User: The target is the CRISPR type III-B/RAMP module-associated protein Cmr5, from the TACK group.

Target sequence: MEIVKAVLENNYKYFYSQIKSETSYRNIHEILATILDTAEGMNPNDAISFLKKQLPRVYVIIEYQNARGQIYNGLRDLLINVINELLSANASNIKDLIRNARLLIDSLAVIAKEVG

Starting antibody Fv, numbered sequentially along each chain: VH: EVQLLESGGGLVQPGGSLRLSCAASGFTFSDFDMSWVRQAPGKGLEWVSSIDAYGGNSYYADSVKGRFTISRDNSKNTLYLQMNSLRAEDTAVYYCARQALLLKFDPSDVPVWGQGTTVTVSS VL: QAVLTQPASLSASPGASASLTCTLRSGFEVPVYYVYWYQQKPGSPPQYLLRYFSDSAKQQGSGVPSRFSGSKDASANAGILLISGLQSEDEADYYCMITDSGRLVFGGGTKLTVL

Predicted structure:
């Protein structure tokens, strides 16, 4: 809940400025959400292995979109930090990290919708 | 009580080796990323190395890469730093530190520092 | 690489306020980092004061007086530690820190003198 308020209440204008268009964020959101939903359905050790296999591709997509000016540095930095924490997960924390990452990227999607 | 207690420091000649240990208590050690941070006499804080909670990834400052190895034993609640090829500039107090995560909102998820152990590298 | 810059020293009178800045290098955006603050007195290890991401995502260290607070100045790309009602015991070195890609990045520290 704290991260949702931090995005939607405390930093709304900032994150609004970090999103070029709904479409530019939606592409990243859909890929990452699919990966997180898939991992949530797995046992912890399988989820860890799955994320290690899948998340490097998202990292590349984020950096590419930033280099093309489709997402700005603040959004890139935040999304890369989320990915790095997921990649450091263990069996005892992976489920909580997946849930909180999902909430964060969904909060950004709400803002992206307003950007249009 | 959350506690971190470093040991293994001492006087060593250049080119020598030391192994630092950090005993953790009062929390679930395996849930936390851990770091070594050092402070040379009269200087600021310098990050040395980090290891994630599961031990899958380790990170090193450029100044120690190839010479130091961070490791952990979650069954013993202990963090280690193997220091090889020591140089005079490695002289410092070495702190063990528990990291907090962006995505974890547990009120107990706060940074914690140990008391430090002194490493002196001189002839 | 992320770099944090702090002024080397700051002086303020007892009872006044001190505003300690921690500026993040261009190319990195302070609004998306937790900024951690540590206090260190001579001969002692650093002690955690607080961390600040936003007003809804912040945490005060155990036993740290409420006169210590965190904030950010996004236009300056800086984290800020505010100490109000300065006491002589607040004289110390203050370090800021962020985590960037598994690395801890420390500022150089500010020596606060309470005159």
């Amino acid at each position: 809940m704290e991260i949702v308020k931090a995005v939607l209440e405390n930093n709304y204008k900032y994150f609004y400025s970090q999103i070029k268009s709904e479409t530019s964020y939606r592409n990243i959101h859909e890929i990452l959400a699919t990966i997180l939903d898939t991992a949530e359905g797995m046992n912890p050790n399988d989820a860890i292995s799955f994320l290690k296999k899948q998340l490097p591709r998202v990292y590349v997509i984020i950096e590419y979109q930033n280099a093309r000016g489709q997402i700005y540095n603040g959004l890139r930095d935040l999304l890369i930090n989320v990915i790095n924490e997921l990649l450091s997960a263990n069996a005892s924390n992976i489920k909580d990290l997946i849930r909180n990452a999902r909430l964060l990227i969904d909060s950004l999607a709400v803002i992206a919708k307003e950007v249009g | 009580e959350v506690q971190l207690l470093e040991s293994g420091g001492g006087l060593v000649q250049p080119g020598g080796s030391l192994r630092l240990s950090c005993a953790a208590s009062g929390f679930t050690f395996s849930d936390f990323d851990m770091s070594w941070v050092r402070q040379a006499p009269g200087k600021g804080l310098e990050w040395v190395s980090s290891i994630d909670a599961y031990g899958g990834n380790s990170y090193y400052a450029d100044s120690v890469k190839g010479r130091f190895t961070i490791s952990r034993d979650n069954s013993k609640n202990t963090l280690y730093l193997q220091m090889n090829s020591l140089r005079a500039e490695d002289t410092a107090v070495y702190y063990c530190a528990r990291q907090a995560l962006l995505l974890k909102f547990d009120p107990s998820d706060v940074p914690v520092w140990g008391q430090g152990t002194t490493v002196t590298v001189s002839s | 690489q992320a770099v944090l810059t702090q002024p080397a020293s700051l002086s303020a009178s007892p009872g006044a306020s001190a505003s300690l800045t921690c500026t993040l290098r261009s190319g990195f955006e302070v609004p998306v980092y937790y900024v951690y603050w540590y206090q260190q007195k001579p001969g002692s290890p650093p002690q955690y004061l607080l961390r600040y991401f936003s007003d809804s995502a912040k945490q005060q260290g155990s036993g740290v007086p409420s006169r210590f607070s965190g904030s950010k100045d996004a236009s300056a790309n800086a984290g800020i530690l505010l100490i109000s009602g300065l006491q002589s015991e607040d004289e110390a070195d203050y370090y800021c820190m962020i985590t960037d890609s598994g690395r801890l990045v420390f500022g150089g520290g500010t020596k606060l003198t309470v005159l």

Model: The structures and outcomes discussed here are computed predictions, plausible but not verified by measurement.

User: The first step is VH S30P+L103P. The VH S30 backbone hydrogen-bonds to target N90. VH L103 rests against target V82, E85, L97, N100 and A101, with backbone hydrogen bonds to E85 and N100. Should this variant be considered a downgrade from the start?

Model: Yes, a large predicted downgrade, so the start remains our reference, the best design so far. The variant has no reliable placement on the target. Proline lacks a backbone NH and could disrupt the bonds at VH 103, but neither change is tested alone.

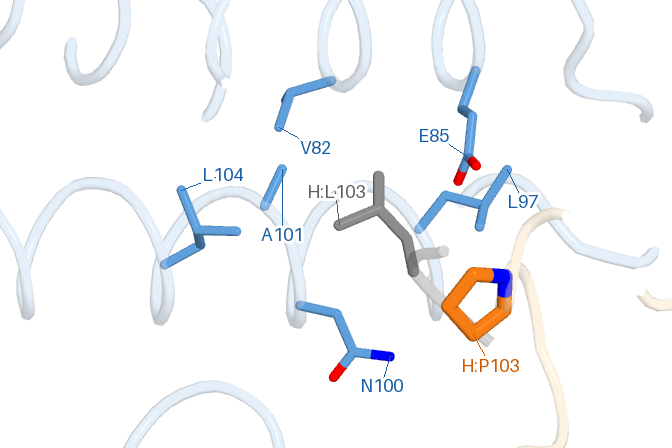
VH L103P overlaid on the reference pose, with the old side chain gray, the new one orange, and target residues including V82, E85 and N100 blue. Here and below, any dashes link polar atoms that lie close in one sampled model; the description keeps to bonds found in a majority of the models.

User: VL S56 touches target K5 and hydrogen-bonds to target N10 through both side chain and backbone. Rate VL S56N as positive, negative, or null for predicted affinity.

Model: Negative, most likely, and strongly so. No dependable complex emerges. The longer asparagine may not fit where serine reaches N10.

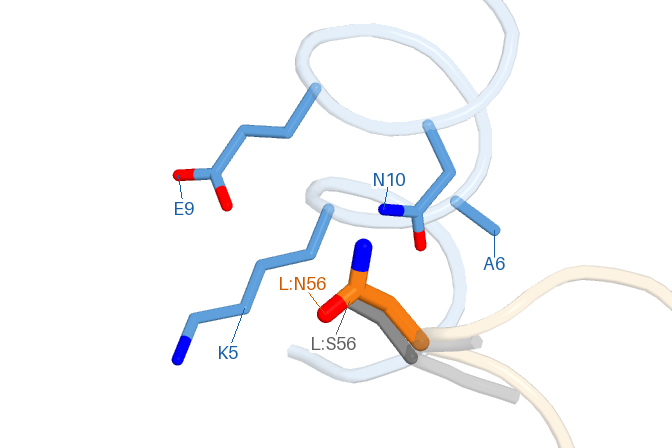
VL S56N overlaid on the reference pose beside target K5, A6, E9 and N10.

User: VH D33 grazes target S88, while VL V32 nestles against target Y14, F15, G74 and L78. Is VH D33L + VL V32H better, worse, or the same as the reference for binding?

Model: Worse, by prediction, and its contacts are uncertain. Histidine may be too large and polar for that mostly hydrophobic patch, though the VH change could also contribute.

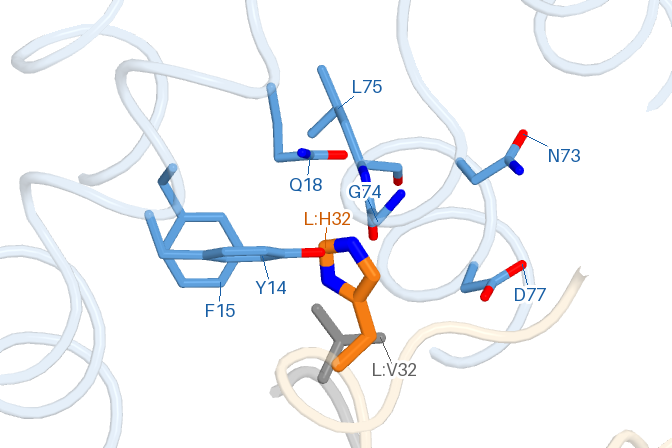
VL V32H overlaid on the reference pose near target Y14, F15 and G74.

User: VL S54 lies against target A6 and N10 and hydrogen-bonds to the latter. Can you tell me whether VL S54T improves or worsens binding?

Model: It worsens predicted binding considerably, leaving no convincing pose. Threonine keeps the hydroxyl but adds a methyl group, which suggests that space here is tight.

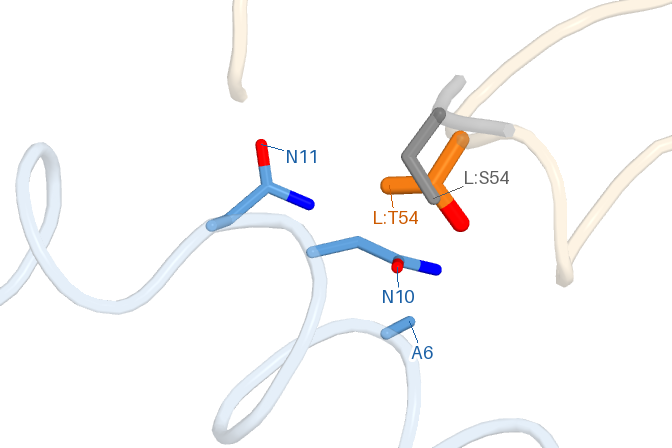
VL S54T beside target A6, N10 and N11.

User: VH L101 contacts target E85 and L97, and VL S101 only brushes target I80, N81 and N84. Should VH L101S + VL S101R be considered a downgrade?

Model: No, a large predicted upgrade, and both changes enter the reference. VH S101 touches and hydrogen-bonds to target E85. VL R101 forms salt bridges with target E63 and D77, lies along I80 and makes a backbone hydrogen bond to N81, although the target's positive R76 is close. Elsewhere, VH L102 gains contact with target V82, and VL D100 bonds to target N81. Both new side chains plausibly suit this acidic surface, but their contributions cannot be separated.

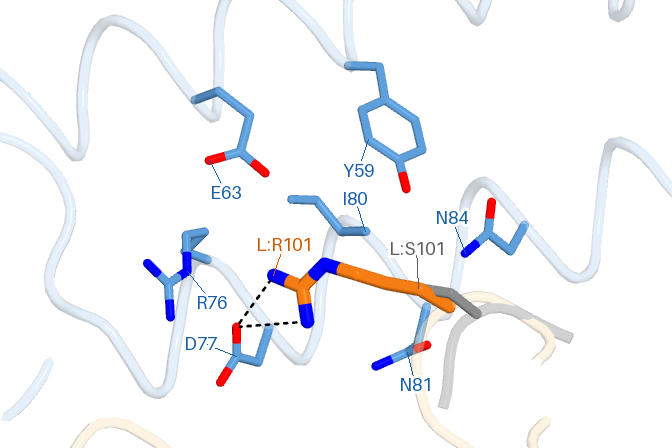
VL S101R among target E63, R76, D77, I80 and N81.

User: VL V32 sits against target Y14, F15, G74 and L78. Rate VL V32D as positive, negative, or null for predicted affinity.

Model: Very negative, most likely. The antibody cannot be placed with confidence. Burying a charge among these nonpolar groups is probably costly, consistent with the earlier histidine variant.

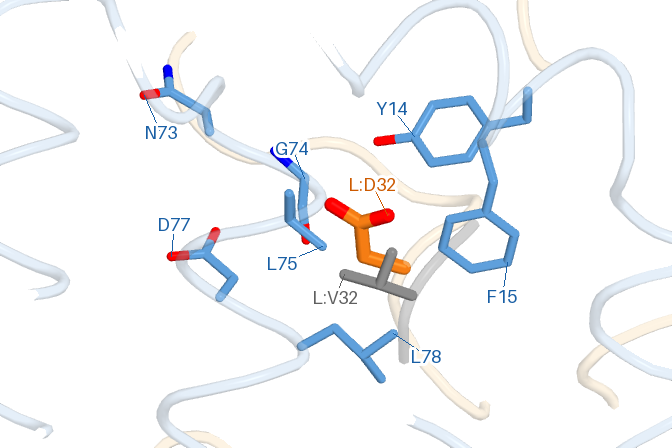
VL V32D overlaid on the reference pose near target Y14, F15, G74 and L78.

User: VL F28 has marginal contact with target D77, and VL S56 touches target K5 and bonds to N10. Is VL F28T+S56D better, worse, or the same as the reference?

Model: Much worse in the prediction, with no trustworthy contacts to inspect. Aspartate is about the size of asparagine, so VL 56 may again be crowded. Losing the VL F28 ring could also unsettle its loop.

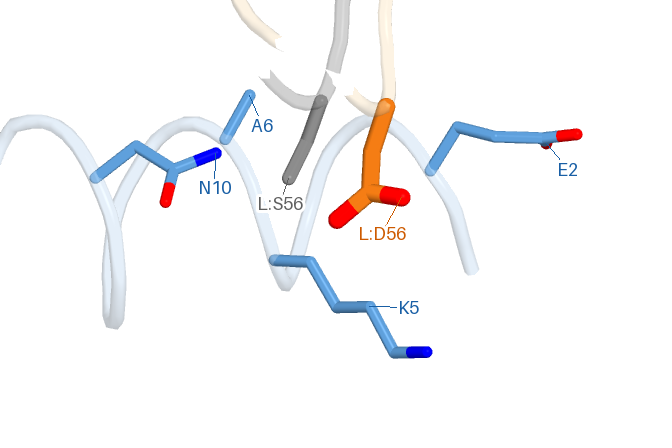
VL S56D beside target E2, K5, A6 and N10.

User: VH L102 contacts target N81 and V82, and its backbone bonds to E85. VL D100 hydrogen-bonds to target N81. Does VH L102P + VL D100Q improve or worsen binding?

Model: It is expected to worsen it sharply, and the bound arrangement is unresolved. Proline probably removes the backbone bond to E85, but glutamine may also disturb the bond to N81.

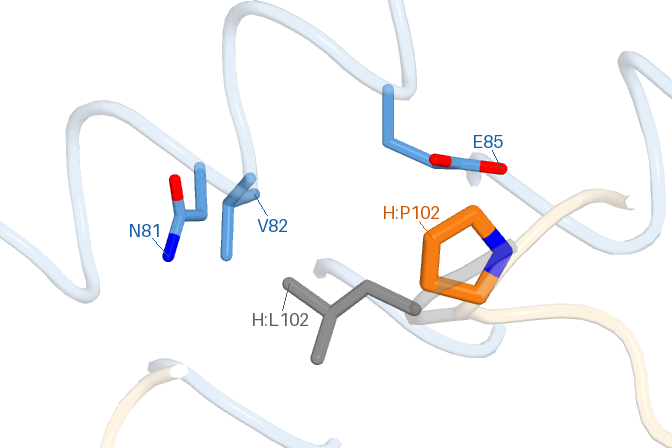
VH L102P with target N81, V82 and E85.

User: VH L103 meets target V82, E85, L97, N100 and A101. We would like to know whether VH L103I should be considered a downgrade.

Model: Yes, a predicted downgrade. Isoleucine keeps the backbone bonds to target E85 and N100 and still touches V82, E85 and L97, but loses the packing against N100 and A101. Branching nearer the backbone seems to fill this site less well.

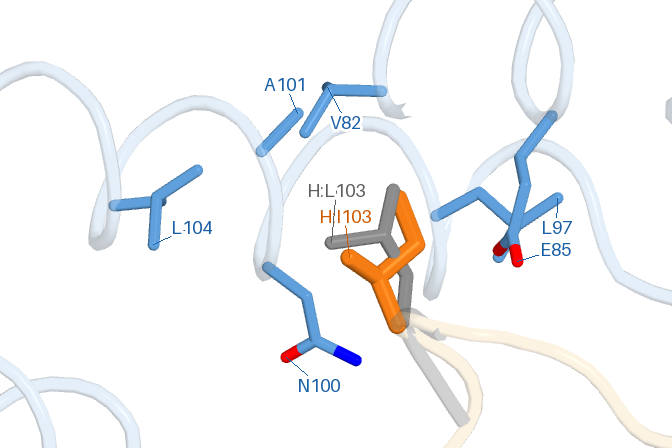
VH L103I among target V82, E85, L97, N100 and A101.

User: In the reference, VL S54 touches and hydrogen-bonds to target N10. Rate VL S54A as positive, negative, or null for predicted affinity.

Model: Positive, most likely, and this becomes the reference. Alanine gives up the hydrogen bond and sits against target A6 and N10. Taken with threonine's result, this suggests that small size matters more here than a hydroxyl.

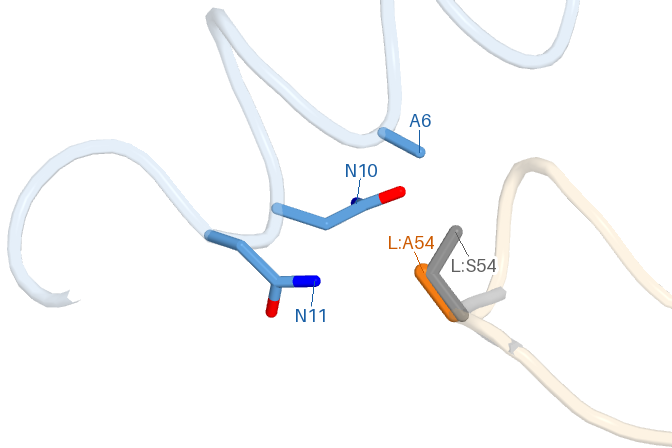
VL S54A beside target A6, N10 and N11.

User: VH Y54, in CDR-H2, leans on target N90. Is VH Y54N better, worse, or the same as the reference for binding?

Model: Better, as modelled, and it is carried forward. Asparagine hydrogen-bonds to the target backbone at L87, S88 and A89, fits against S88 and A89, and adds a backbone-to-backbone bond with S88. Nearby, VH D33 gains a bond to target S88, and the backbones of VH D31 and A53 bond to target N93 and N90, respectively. The compact amide probably lets these loops settle around the end of the target helix.

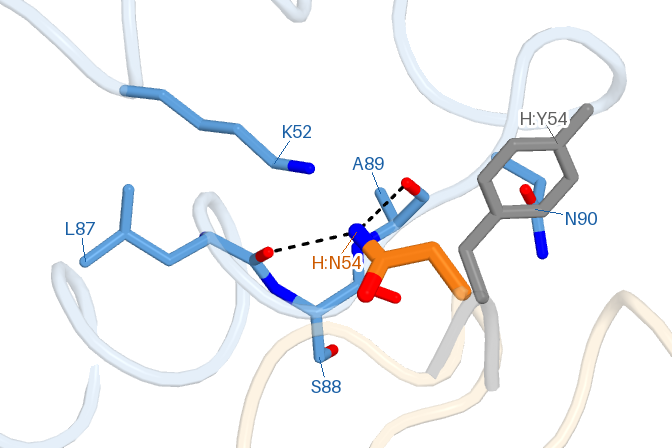
VH Y54N near target L87, S88, A89 and N90.

User: VL Y33 hydrogen-bonds to target D77. Can you tell me whether VL Y33F improves or worsens binding?

Model: It worsens predicted binding. The ring still touches D77 but has no hydroxyl to bond with it. VH L102 gains contact with target I3, while VH D33 loses its bond to target S88. The missing hydroxyl is the simplest explanation.

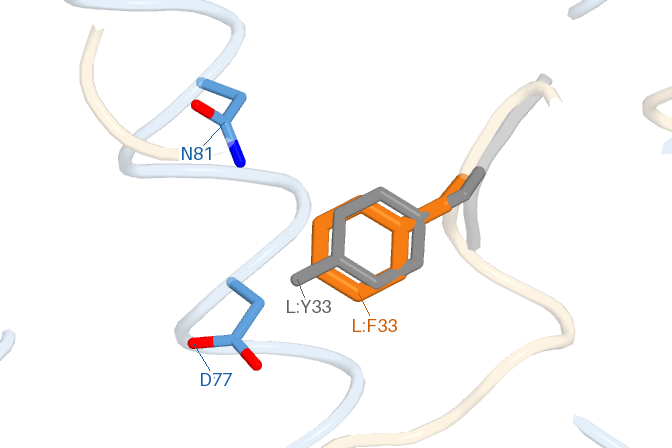
VL Y33F with target D77 and N81.

User: VL F53 covers target I3 and A6. Should VL F53I be considered a downgrade from the reference?

Model: Yes, a large predicted downgrade. Isoleucine reaches I3 but not A6, and the bonds from VH D31, D33 and A53 to target N93, S88 and N90 disappear. The broad ring may help seat the whole Fv.

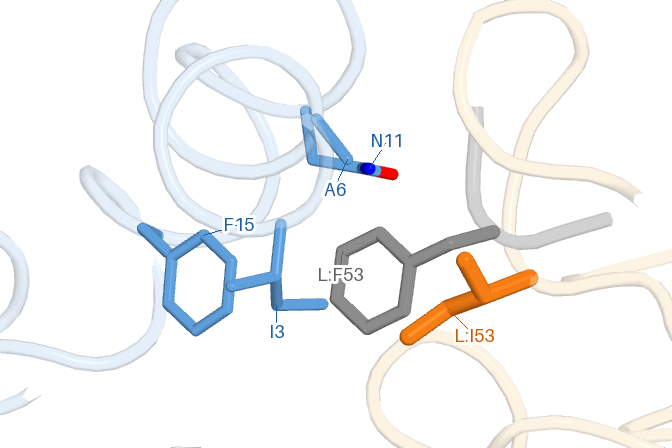
VL F53I near target I3, A6, N11 and F15.

User: VL A54 rests on target A6 and N10. Rate VL A54T as positive, negative, or null for predicted affinity.

Model: Strongly negative, most likely. Threonine keeps both contacts and hydrogen-bonds to N10, and the VL P31 backbone gains a bond to target N11. However, VH A53 loses its bond to target N90, and VL S56 its bond to the target E2 backbone. The extra bulk may shift the interface at a cost the new bonds do not repay.

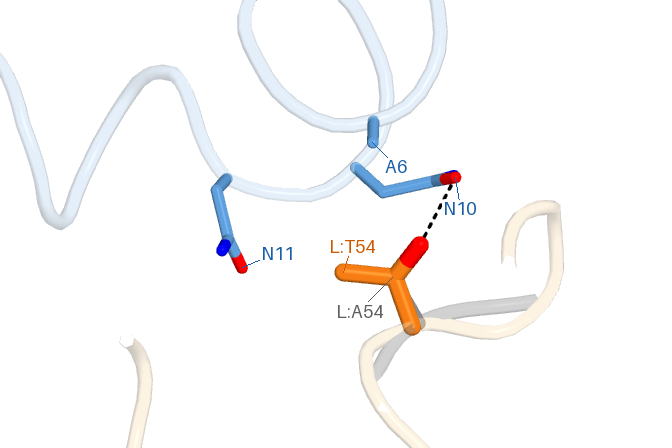
VL A54T beside target A6, N10 and N11.

User: Which design is best overall?

Model: The one carrying VH Y54N+L101S and VL S54A+S101R, which is predicted to bind far better than the start, with a confidently modelled interface.

Its sequence: VH: EVQLLESGGGLVQPGGSLRLSCAASGFTFSDFDMSWVRQAPGKGLEWVSSIDANGGNSYYADSVKGRFTISRDNSKNTLYLQMNSLRAEDTAVYYCARQASLLKFDPSDVPVWGQGTTVTVSS VL: QAVLTQPASLSASPGASASLTCTLRSGFEVPVYYVYWYQQKPGSPPQYLLRYFADSAKQQGSGVPSRFSGSKDASANAGILLISGLQSEDEADYYCMITDRGRLVFGGGTKLTVL

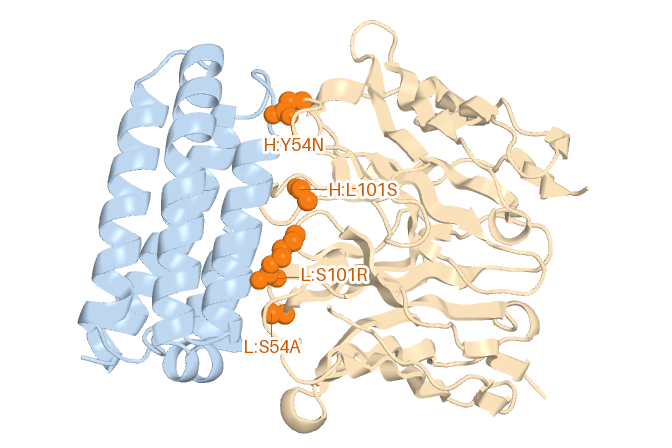
The final complex, with the target pale blue, the binder pale orange, and side chains that differ from the start as orange spheres.

User: What does this target want from a binder?

Model: The predictions favor well-fitted nonpolar side chains at VH L103 against target V82 and A101, at VL V32 against target Y14, F15 and L78, and at VL F53 against target I3 and A6.

Along the target helix bearing D77, N81 and E85, they favor polar partners: VL R101 and the VL Y33 hydroxyl for D77, VL D100 for N81, and VH S101 plus the neighboring CDR-H3 backbone for E85. A short amide at VH 54 suits the target backbone from L87 to A89. Beside target N10, small residues fare best, with alanine at VL 54 and serine at VL 56.

They disfavor extra bulk at those two VL positions, a negative charge at VL 32, and isoleucine at VH 103 or VL 53. Proline at VH 102 or 103 also looks best avoided, though that evidence comes only from paired changes.